# Shaping an antibody interface against a STAS/SEC14 domain protein

The target is a STAS/SEC14 domain-containing protein from Sphingomonas. Its binding site combines one face of a helix with neighbouring loops, offering a mixture of hydrophobic and charged side chains.

Target sequence: MYDVSFDHDAQLLAIRWHRIFTPDEVVAYTRDVMRQFLAAHFRPGYRLMIDMSACGPQAQETLAALAQHMGPFPKASRIAIVAISAVLRGQVRRVMTQSYMRLFDDAAAARGWVVE

Starting antibody Fv: VH: QVQLQESGPGLVKPSETLSLTCTVSGGSIRGQLWSWIRQPPGKGLEWIGYILASGYTGYNPSLKSRVTISVDTAKNQFSLNLNSVTAADTAVYYCARGLYESRRGNTLTKVEDVWGQGTPVTVSS VL: DIVMTQSPLSLPVTPGEPASMSCRSSQSLDYPYGKSVLDWYLQKPGQSPQLLIYLASDRASGVSDRFSGSGSGTNFTLKISRVEAEDVGVYYCMQRSTDPYTFGPGTKVDIK

Modelled complex:
Amino acid sequence: MYDVSFDHDAQLLAIRWHRIFTPDEVVAYTRDVMRQFLAAHFRPGYRLMIDMSACGPQAQETLAALAQHMGPFPKASRIAIVAISAVLRGQVRRVMTQSYMRLFDDAAAARGWVVE
Amino acid sequence: QVQLQESGPGLVKPSETLSLTCTVSGGSIRGQLWSWIRQPPGKGLEWIGYILASGYTGYNPSLKSRVTISVDTAKNQFSLNLNSVTAADTAVYYCARGLYESRRGNTLTKVEDVWGQGTPVTVSS
Amino acid sequence: DIVMTQSPLSLPVTPGEPASMSCRSSQSLDYPYGKSVLDWYLQKPGQSPQLLIYLASDRASGVSDRFSGSGSGTNFTLKISRVEAEDVGVYYCMQRSTDPYTFGPGTKVDIK
């Protein structure tokens, strides 16, 4: 499961992942997040935080699929990802290709940076 | 329940500034997107613009040179100024909270919009 | 600006019968993953507009399941399965895919 929240004043989309996704769940996840984004009147240039601190290592194919499915998503101006496991942090880094993306091991630090 | 009420003069002279205020009650102005929409007599709806409590705005490009939307979070109000009005600006003016999804956790509990009752404004020489 | 058109502009209806109306946009309103940013509003006589349908097909709270929305791309339909007297008013479609938000001219629904 995951939790989604929108902070219109900070223009922040915050998502917390509670566990690993299956391939079918990746598709359902991206559809649901897109629907909520559009209903919330969010626009390109928003801030994105993904908190994976409750997650263990993922299959690399699953992370690549998630990154690919998020590719058509409206573009964020900053992306913060929270990951604790050293293996997971390595996996996430392989899909982080842009200078507006940043990896953290602390959720408060991530939120502080992403809403700057 | 959130309620919106427009206030301001109903008659404005050509070339002057139309000023309206929307008072928000039953909820905070923070964390929401607030809009102005107008409807000329017997015609359809035209979106004017929006404001966030942070002060960020988006305006209809056809009106952008003449329009300012502002927010006063202490009074729980947002306002519309439209400069240099003509007879073409005669309309009923609405304030609105755009579509909003209420959730408990990730569970959708309510989806609604909220509009004021509308205030008629006539531009007359 | 995205131009919105609606058909018919006037729709006389008989209570108890179905009704249908169309909305077209000058550009696609589709977003990835099968959603279109097209909302429907009803303005009853003497009232402010109220949301009926958002994202082409999702009903707002308190809206009767007699109302359904469908469509994608540039073509959208609103249906009323069984018209009731309180359904009288002007139905507007609106896109909020691109600024400025733009409304259609409305379909006026009246009892015959």
């Amino acid at each position: 499961m995951y939790d989604v929240s929108f902070d219109h004043d900070a223009q922040l989309l915050a998502i917390r992942w509670h566990r690993i996704f299956t391939p079918d769940e990746v598709v359902a996840y991206t559809r649901d997040v897109m629907r909520q984004f559009l209903a919330a009147h969010f626009r390109p240039g928003y801030r994105l935080m993904i908190d994976m601190s409750a997650c263990g290592p993922q299959a690399q194919e699953t992370l690549a699929a998630l990154a690919q499915h998020m590719g058509p998503f409206p573009k964020a101006s900053r992306i913060a990802i929270v990951a604790i496991s050293a293996v997971l942090r390595g996996q996430v880094r392989r899909v982080m290709t842009q200078s507006y993306m940043r990896l953290f091991d602390d959720a408060a630090a991530a939120r502080g940076w992403v809403v700057e | 329940q959130v309620q919106l009420q427009e206030s301001g003069p109903g008659l404005v002279k050509p070339s002057e500034t139309l000023s309206l205020t929307c008072t928000v009650s039953g909820g905070s102005i923070r964390g929401q997107l607030w809009s102005w929409i107008r409807q000329p007599p017997g015609k359809g709806l035209e979106w004017i613009g929006y404001i966030l409590a942070s002060g960020y705005t988006g305006y209809n490009p056809s009106l952008k040179s003449r329009v300012t939307i502002s927010v006063d979070t202490a009074k729980n109000q947002f306002s519309l100024n439209l400069n240099s009005v003509t007879a073409a600006d005669t309309a009923v003016y609405y304030c609105a909270r755009g579509l909003y999804e209420s959730r408990r956790g990730n569970t959708l509990t309510k989806v609604e919009d909220v509009w004021g009752q509308g205030t008629p404004v006539t531009v007359s020489s | 600006d995205i131009v919105m058109t609606q058909s018919p502009l006037s729709l006389p209806v008989t209570p108890g019968e179905p009704a249908s109306m169309s909305c077209r946009s000058s550009q696609s309103l589709d977003y990835p993953y099968g959603k279109s940013v097209l909302d429907w509003y009803l303005q009853k006589p003497g009232q402010s507009p109220q949301l009926l349908i958002y994202l082409a097909s999702d009903r707002a709270s308190g809206v009767s399941d007699r109302f359904s929305g469908s469509g994608s791309g540039t073509n959208f339909t609103l249906k009323i399965s069984r018209v009731e007297a309180e359904d009288v008013g002007v139905y507007y479609c609106m896109q909020r895919s691109t600024d400025p938000y733009t409304f259609g001219p409305g379909t006026k629904v009246d009892i015959k």

Numbering runs sequentially along each chain. Antibody residues carry the label VH or VL, and unlabelled residues belong to the target. Nothing here is measured: every structure is a model, and every effect on binding is a computational judgement of the modelled interface.

At the start, the light chain lies against M34 and L38 on the helix, CDR-H3 meets R35, A39 and H41, CDR-H1 reaches H8 and D9, and CDR-L3 faces R43. Each mutant is built from, and compared with, the best design so far, called the incumbent.

## CDR-H3 and the light chain along the helix

VH E101Q + VH R103S is predicted to weaken binding sharply. In the incumbent, VH E101 forms a salt bridge with R35 and rests against A39, while VH R103 lies against Q36. The mutant cannot be placed reliably on the target. Glutamine lacks the charge for a salt bridge and serine has little reach, so either swap could be responsible.

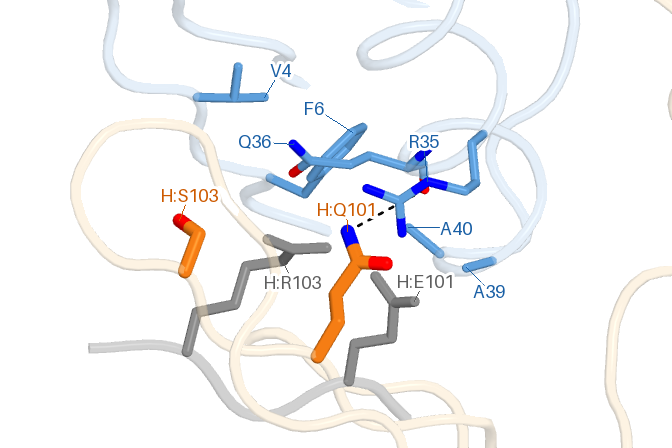
VH E101Q + VH R103S near R35, Q36 and A39, with old side chains in gray, new ones in orange and target residues in blue. Each close-up shows one of several predicted models, with close polar atoms joined by dashes; the discussion ignores those that don't recur across predictions.

With VL Y33N, computed binding goes down steeply. The tyrosine, in CDR-L1, lies across T30, R31 and M34 and hydrogen-bonds to the backbone of H69. With asparagine, no dependable bound structure emerges. A short amide probably cannot both cover the helix and reach that backbone, as a ring tipped with a hydroxyl can.

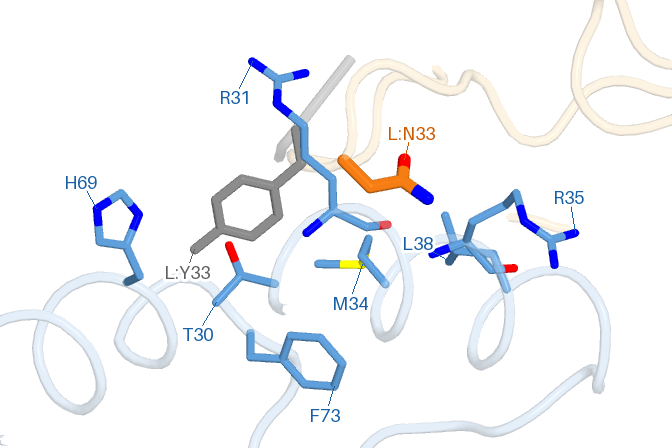
VL Y33N laid onto the incumbent's pose, near T30, R31, M34 and H69.

VH G98S + VH L108I is predicted to stabilize the complex. In CDR-H3, VH G98 only grazes H41, whereas serine sits against it. VH I108 brushes R35, where the leucine had no lasting contact, and VH G31 loses its backbone hydrogen bond to D9. Filling a small gap beside H41 is a plausible benefit, although the two swaps cannot be separated. Both are carried forward.

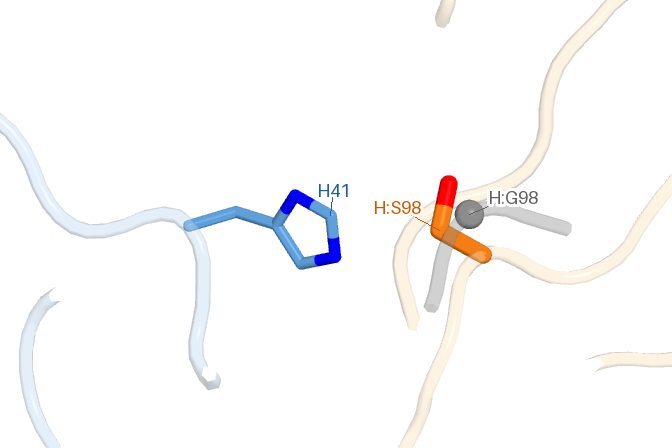
VH G98S beside H41.

For VL Y33A + VL D99S, predicted affinity decreases greatly. Alanine removes the ring that covers R31 and M34, and serine removes the CDR-L3 charge that pairs with R43. The mutant's placement is uncertain. The result agrees with the earlier loss of VL Y33, but leaves the separate value of the salt bridge unknown.

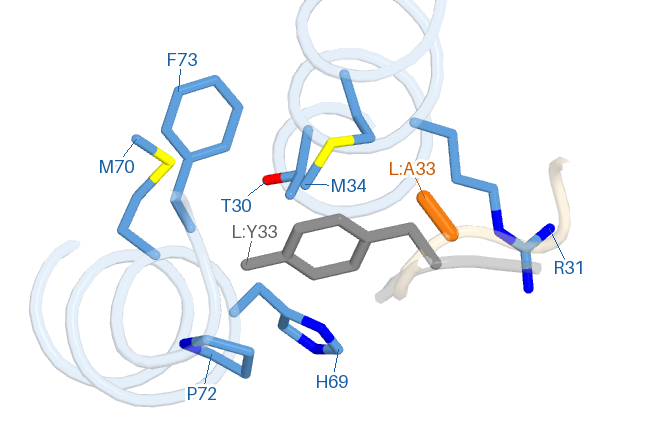
VL Y33A near R31, M34, H69 and P72.

## CDR-H1, CDR-H2 and CDR-L2

VH G31Y is predicted to weaken binding. The glycine makes a backbone hydrogen bond to H8. Tyrosine keeps it, adds another to D9 and leans on D7 and D9, while VH R30 gains a salt bridge with D9. These added contacts do not explain the decline, though a bulky ring may be a poor match for this acidic turn. The glycine stays.

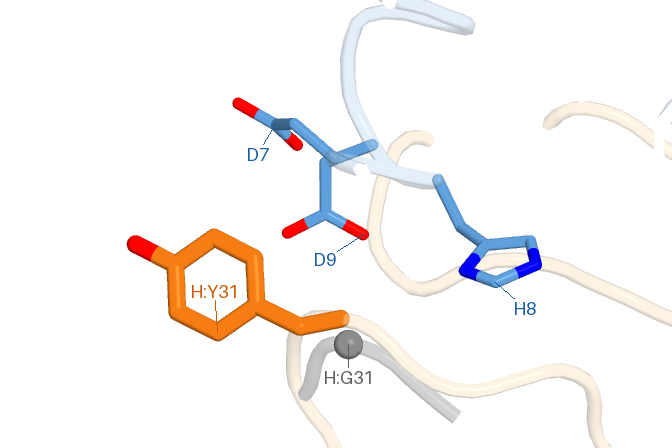
VH G31Y beside D7, H8 and D9.

VL L55Y is predicted to destabilize the complex severely. The CDR-L2 leucine makes a hydrophobic contact with L38, and the tyrosine mutant has no trustworthy docked arrangement. A longer, rigid side chain probably does not fit so close to the helix.

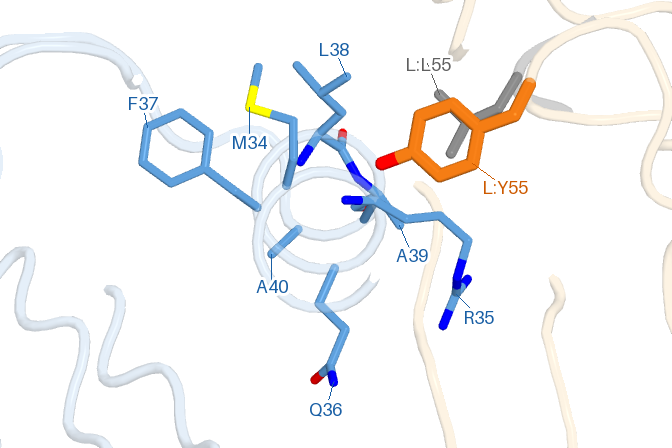
VL L55Y laid onto the incumbent's pose, near R35, L38 and A39.

Computed binding also goes down heavily with VH S54N + VL D58P. VH S54, in CDR-H2, nestles against D9, and VL D58, in CDR-L2, lightly touches R35. The model cannot settle on a position for the mutant. Proline removes a negative charge near an arginine and restricts the backbone, while asparagine may crowd D9. Either could account for the result.

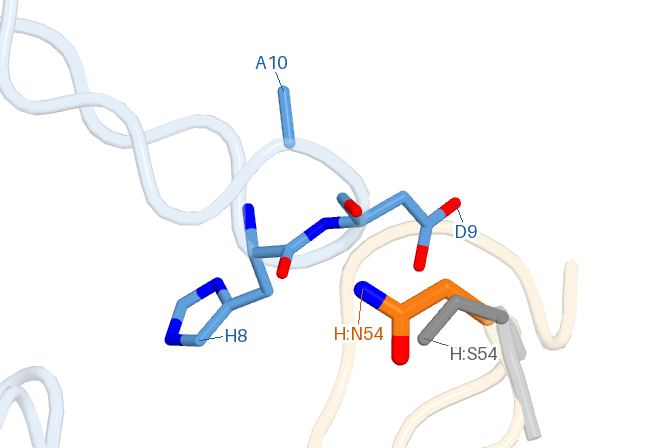
VH S54N laid onto the incumbent's pose, near H8, D9 and A10.

With VH G58R, predicted affinity increases. The glycine has no regular contact with the target, but arginine extends from CDR-H2 to lie against R43. VH G31 regains its backbone bond to D9, and VL Y101 loses its hydrogen bond to R43. Two positive charges would normally repel, yet arginines can stack their flat ends, and the added contact may outweigh the repulsion. This mutant becomes the incumbent.

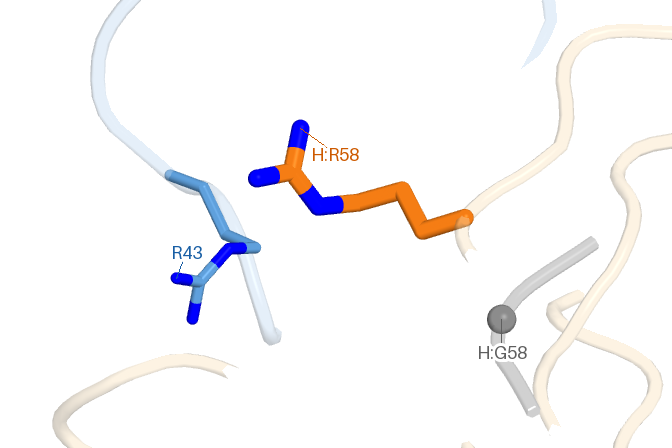
VH G58R beside R43.

## The heavy chain near R35 and H41

VH R103Y is predicted to weaken binding substantially. The arginine lies against Q36, close to the like charge of R35. Tyrosine keeps the Q36 contact and removes the apparent repulsion, so the contacts offer no explanation. Together with the earlier mutant carrying serine here, this suggests that the arginine has a role the contacts do not reveal, perhaps in shaping CDR-H3.

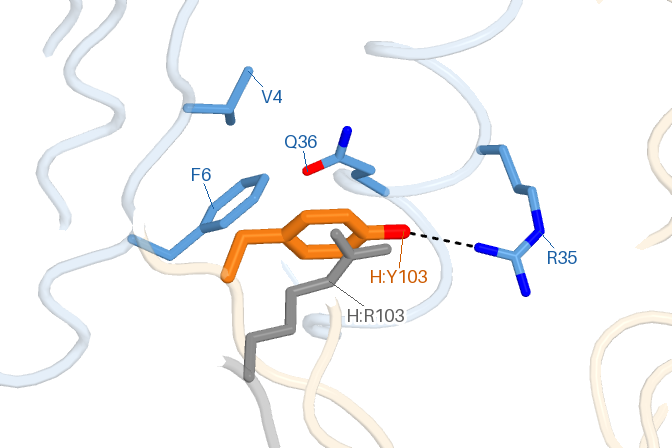
VH R103Y near R35 and Q36, with the incumbent laid onto the mutant's pose.

VH L33E + VH Y100A makes computed binding go down. Glutamate rests against H41 as the CDR-H1 leucine does, and VL Y101 recovers its hydrogen bond to R43. VH position 100 has no persistent target contact in either form. The cost could come from burying a charge beside H41, or from losing a ring that supports CDR-H3 internally. Neither swap is kept.

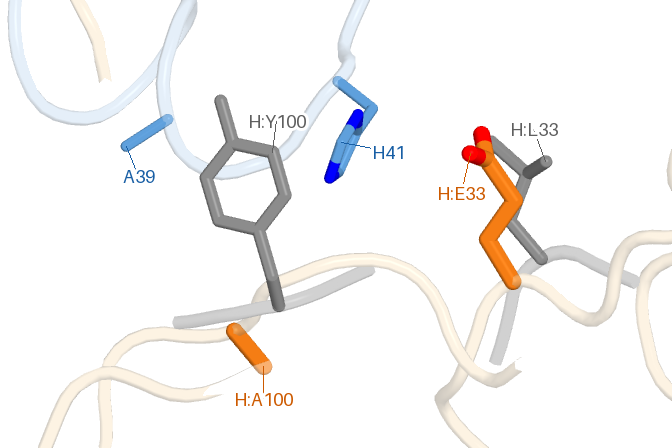
VH L33E + VH Y100A, shown with A39 and H41.

VH G31T + VH L99I is predicted to destabilize the complex markedly. Threonine gives up the glycine's backbone bond to D9 and only skims H8, while isoleucine keeps the leucine's contact with H41. Elsewhere, VL L55 loses A39, although new contacts appear with Y2, H8 and H69. Both incoming residues branch close to the backbone, which may distort their loops.

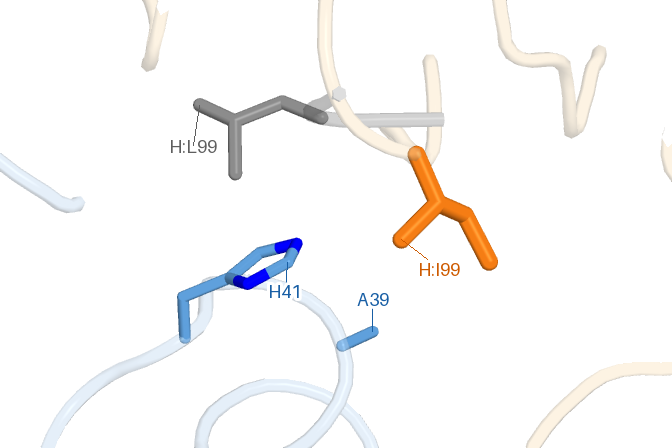
VH L99I near A39 and H41, with the incumbent laid onto the mutant's pose.

## The H8–D9 turn and the helix face

VH L52T + VL K35I is predicted to strengthen binding. VL K35 touches only R35, another positive residue, whereas isoleucine spreads over M34, R35 and L38. In CDR-H2, the smaller VH T52 keeps H8 but releases Q11, which VH Y56 now contacts. VH L33 also gains H8, and VL L55 gains R35. A hydrophobic side chain seems better suited than lysine to this helix face, but the gain belongs to the pair, and both swaps join the incumbent.

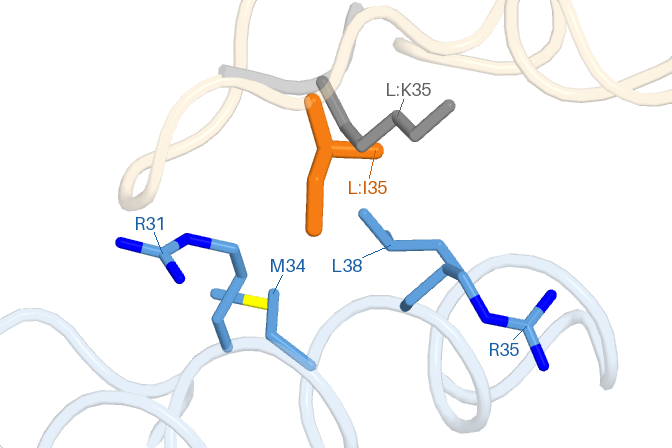
VL K35I near M34, R35 and L38.

With VH G31N, computed binding goes up. Asparagine preserves the backbone bond to D9 and uses its side chain to hydrogen-bond to the backbone of F6 and H8. A compact amide can both donate and accept hydrogen bonds, which suits an exposed stretch of main chain. Neither tyrosine nor threonine made these side-chain bonds, suggesting that their geometry matters more than simply filling space. The swap is retained.

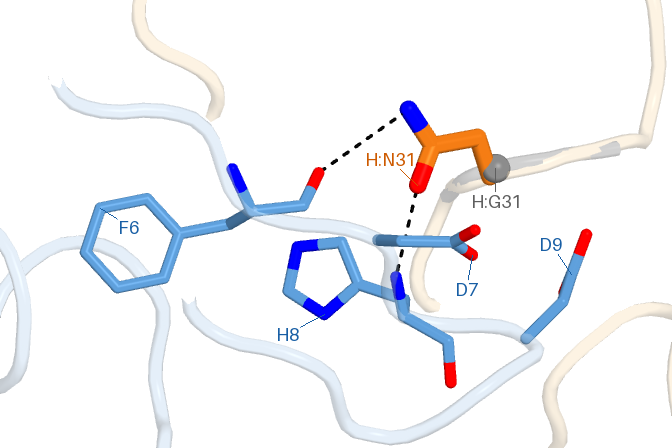
VH G31N beside F6, H8 and D9.

For VH L33N + VL L55V, predicted affinity decreases. VH N33 hydrogen-bonds to H8 and the backbone of A40 but leaves H41, whose backbone now bonds to VH Y50 and VH R58. VL L55 spans R35, L38 and A39, while the shorter valine merely grazes R35. The new polar bonds apparently fail to repay the lost packing. Leucine may be the best fit tested at both positions, although this pair does not apportion the loss.

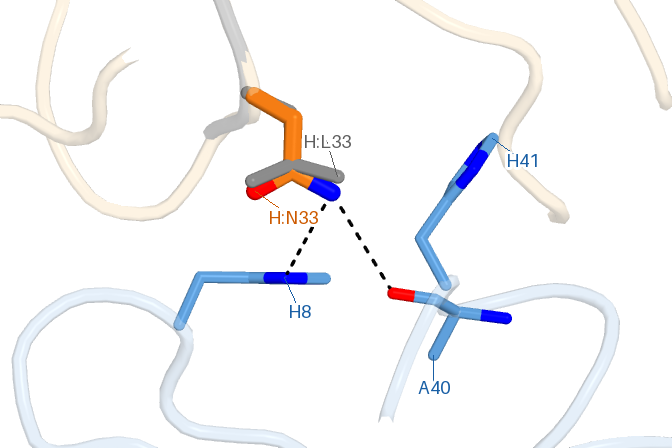
VH L33N near H8, A40 and H41.

VH A53H + VH I108V leaves computed binding essentially unchanged. VH position 53 bonds to D9 through its backbone, which histidine does as well as alanine. Valine drops the faint contact of VH I108 with R35. Nearby, backbone hydrogen bonds to D9 and H41 appear, while some packing against A39 and P72 disappears. These shifts may cancel, and the incumbent stands.

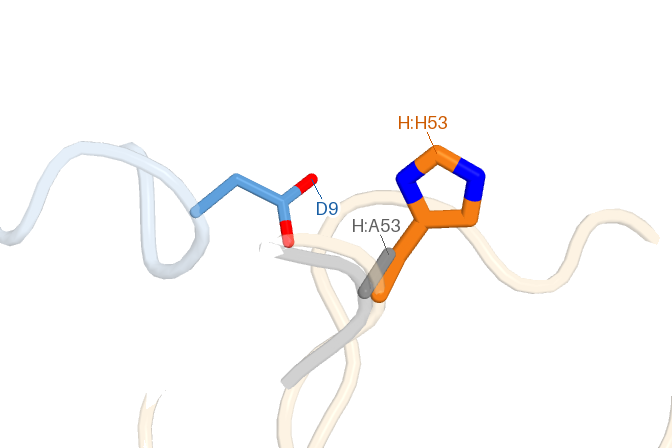
VH A53H beside D9.

With VH S54T + VL Y54V, predicted affinity stays about the same. Threonine keeps a hydroxyl and, like serine, lies against D9 and bonds to its backbone. The framework residue VL Y54 loses its contact with A39 on becoming valine. VH L99 and VL L55 also leave A39, while the heavy chain gains contacts with H8 and H41, perhaps in compensation. Neither swap is adopted.

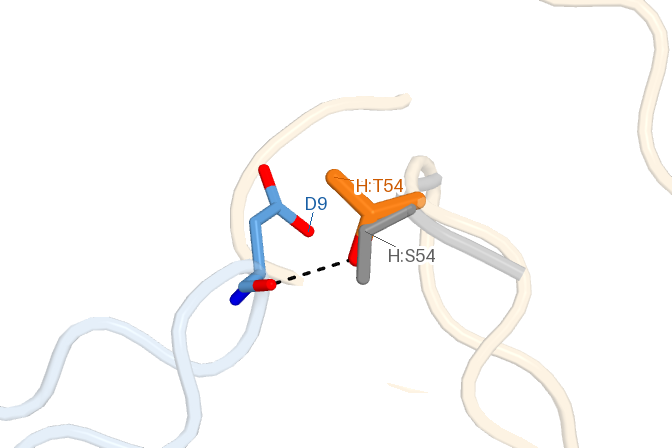
VH S54T beside D9.

## The interface as a whole

The best design carries VH G31N + VH L52T + VH G58R + VH G98S + VH L108I + VL K35I. Its interface is modelled with confidence, and its predicted affinity is far higher than that of the starting antibody.

Final sequence: VH: QVQLQESGPGLVKPSETLSLTCTVSGGSIRNQLWSWIRQPPGKGLEWIGYITASGYTRYNPSLKSRVTISVDTAKNQFSLNLNSVTAADTAVYYCARSLYESRRGNTITKVEDVWGQGTPVTVSS VL: DIVMTQSPLSLPVTPGEPASMSCRSSQSLDYPYGISVLDWYLQKPGQSPQLLIYLASDRASGVSDRFSGSGSGTNFTLKISRVEAEDVGVYYCMQRSTDPYTFGPGTKVDIK

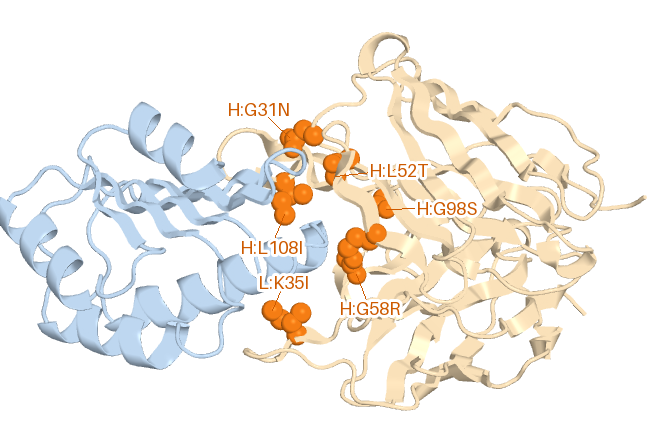
The final complex, with the target in pale blue, the antibody in pale orange and side chains that differ from the start as orange spheres.

On the helix, the predictions favor close hydrophobic cover of M34, L38 and the stem of R35: tyrosine at VL 33, leucine at VL 55 and, on the evidence of a paired swap, isoleucine at VL 35. The charged ends of the target's arginines meet acids, with VH E101 and VL D58 at R35 and VL D99 at R43. Mutants lacking these acids fare poorly in the models, though each carries a second swap.

At the turn from F6 to D9, the predictions favor compact polar residues that bond to the backbone, especially asparagine at VH 31, with serine or threonine at VH 54. Around H41, they support leucines at VH 33 and VH 99 and a serine at VH 98, again from paired swaps. They also favor arginine at VH 58 and VH 103, despite the positive charges nearby.

The changes to avoid, by these predictions, are shrinking VL Y33, replacing VH R103 merely to relieve a like charge, and placing tyrosine at VH 31 or VL 55. Trading snug packing for extra hydrogen bonds also looks unpromising on this surface.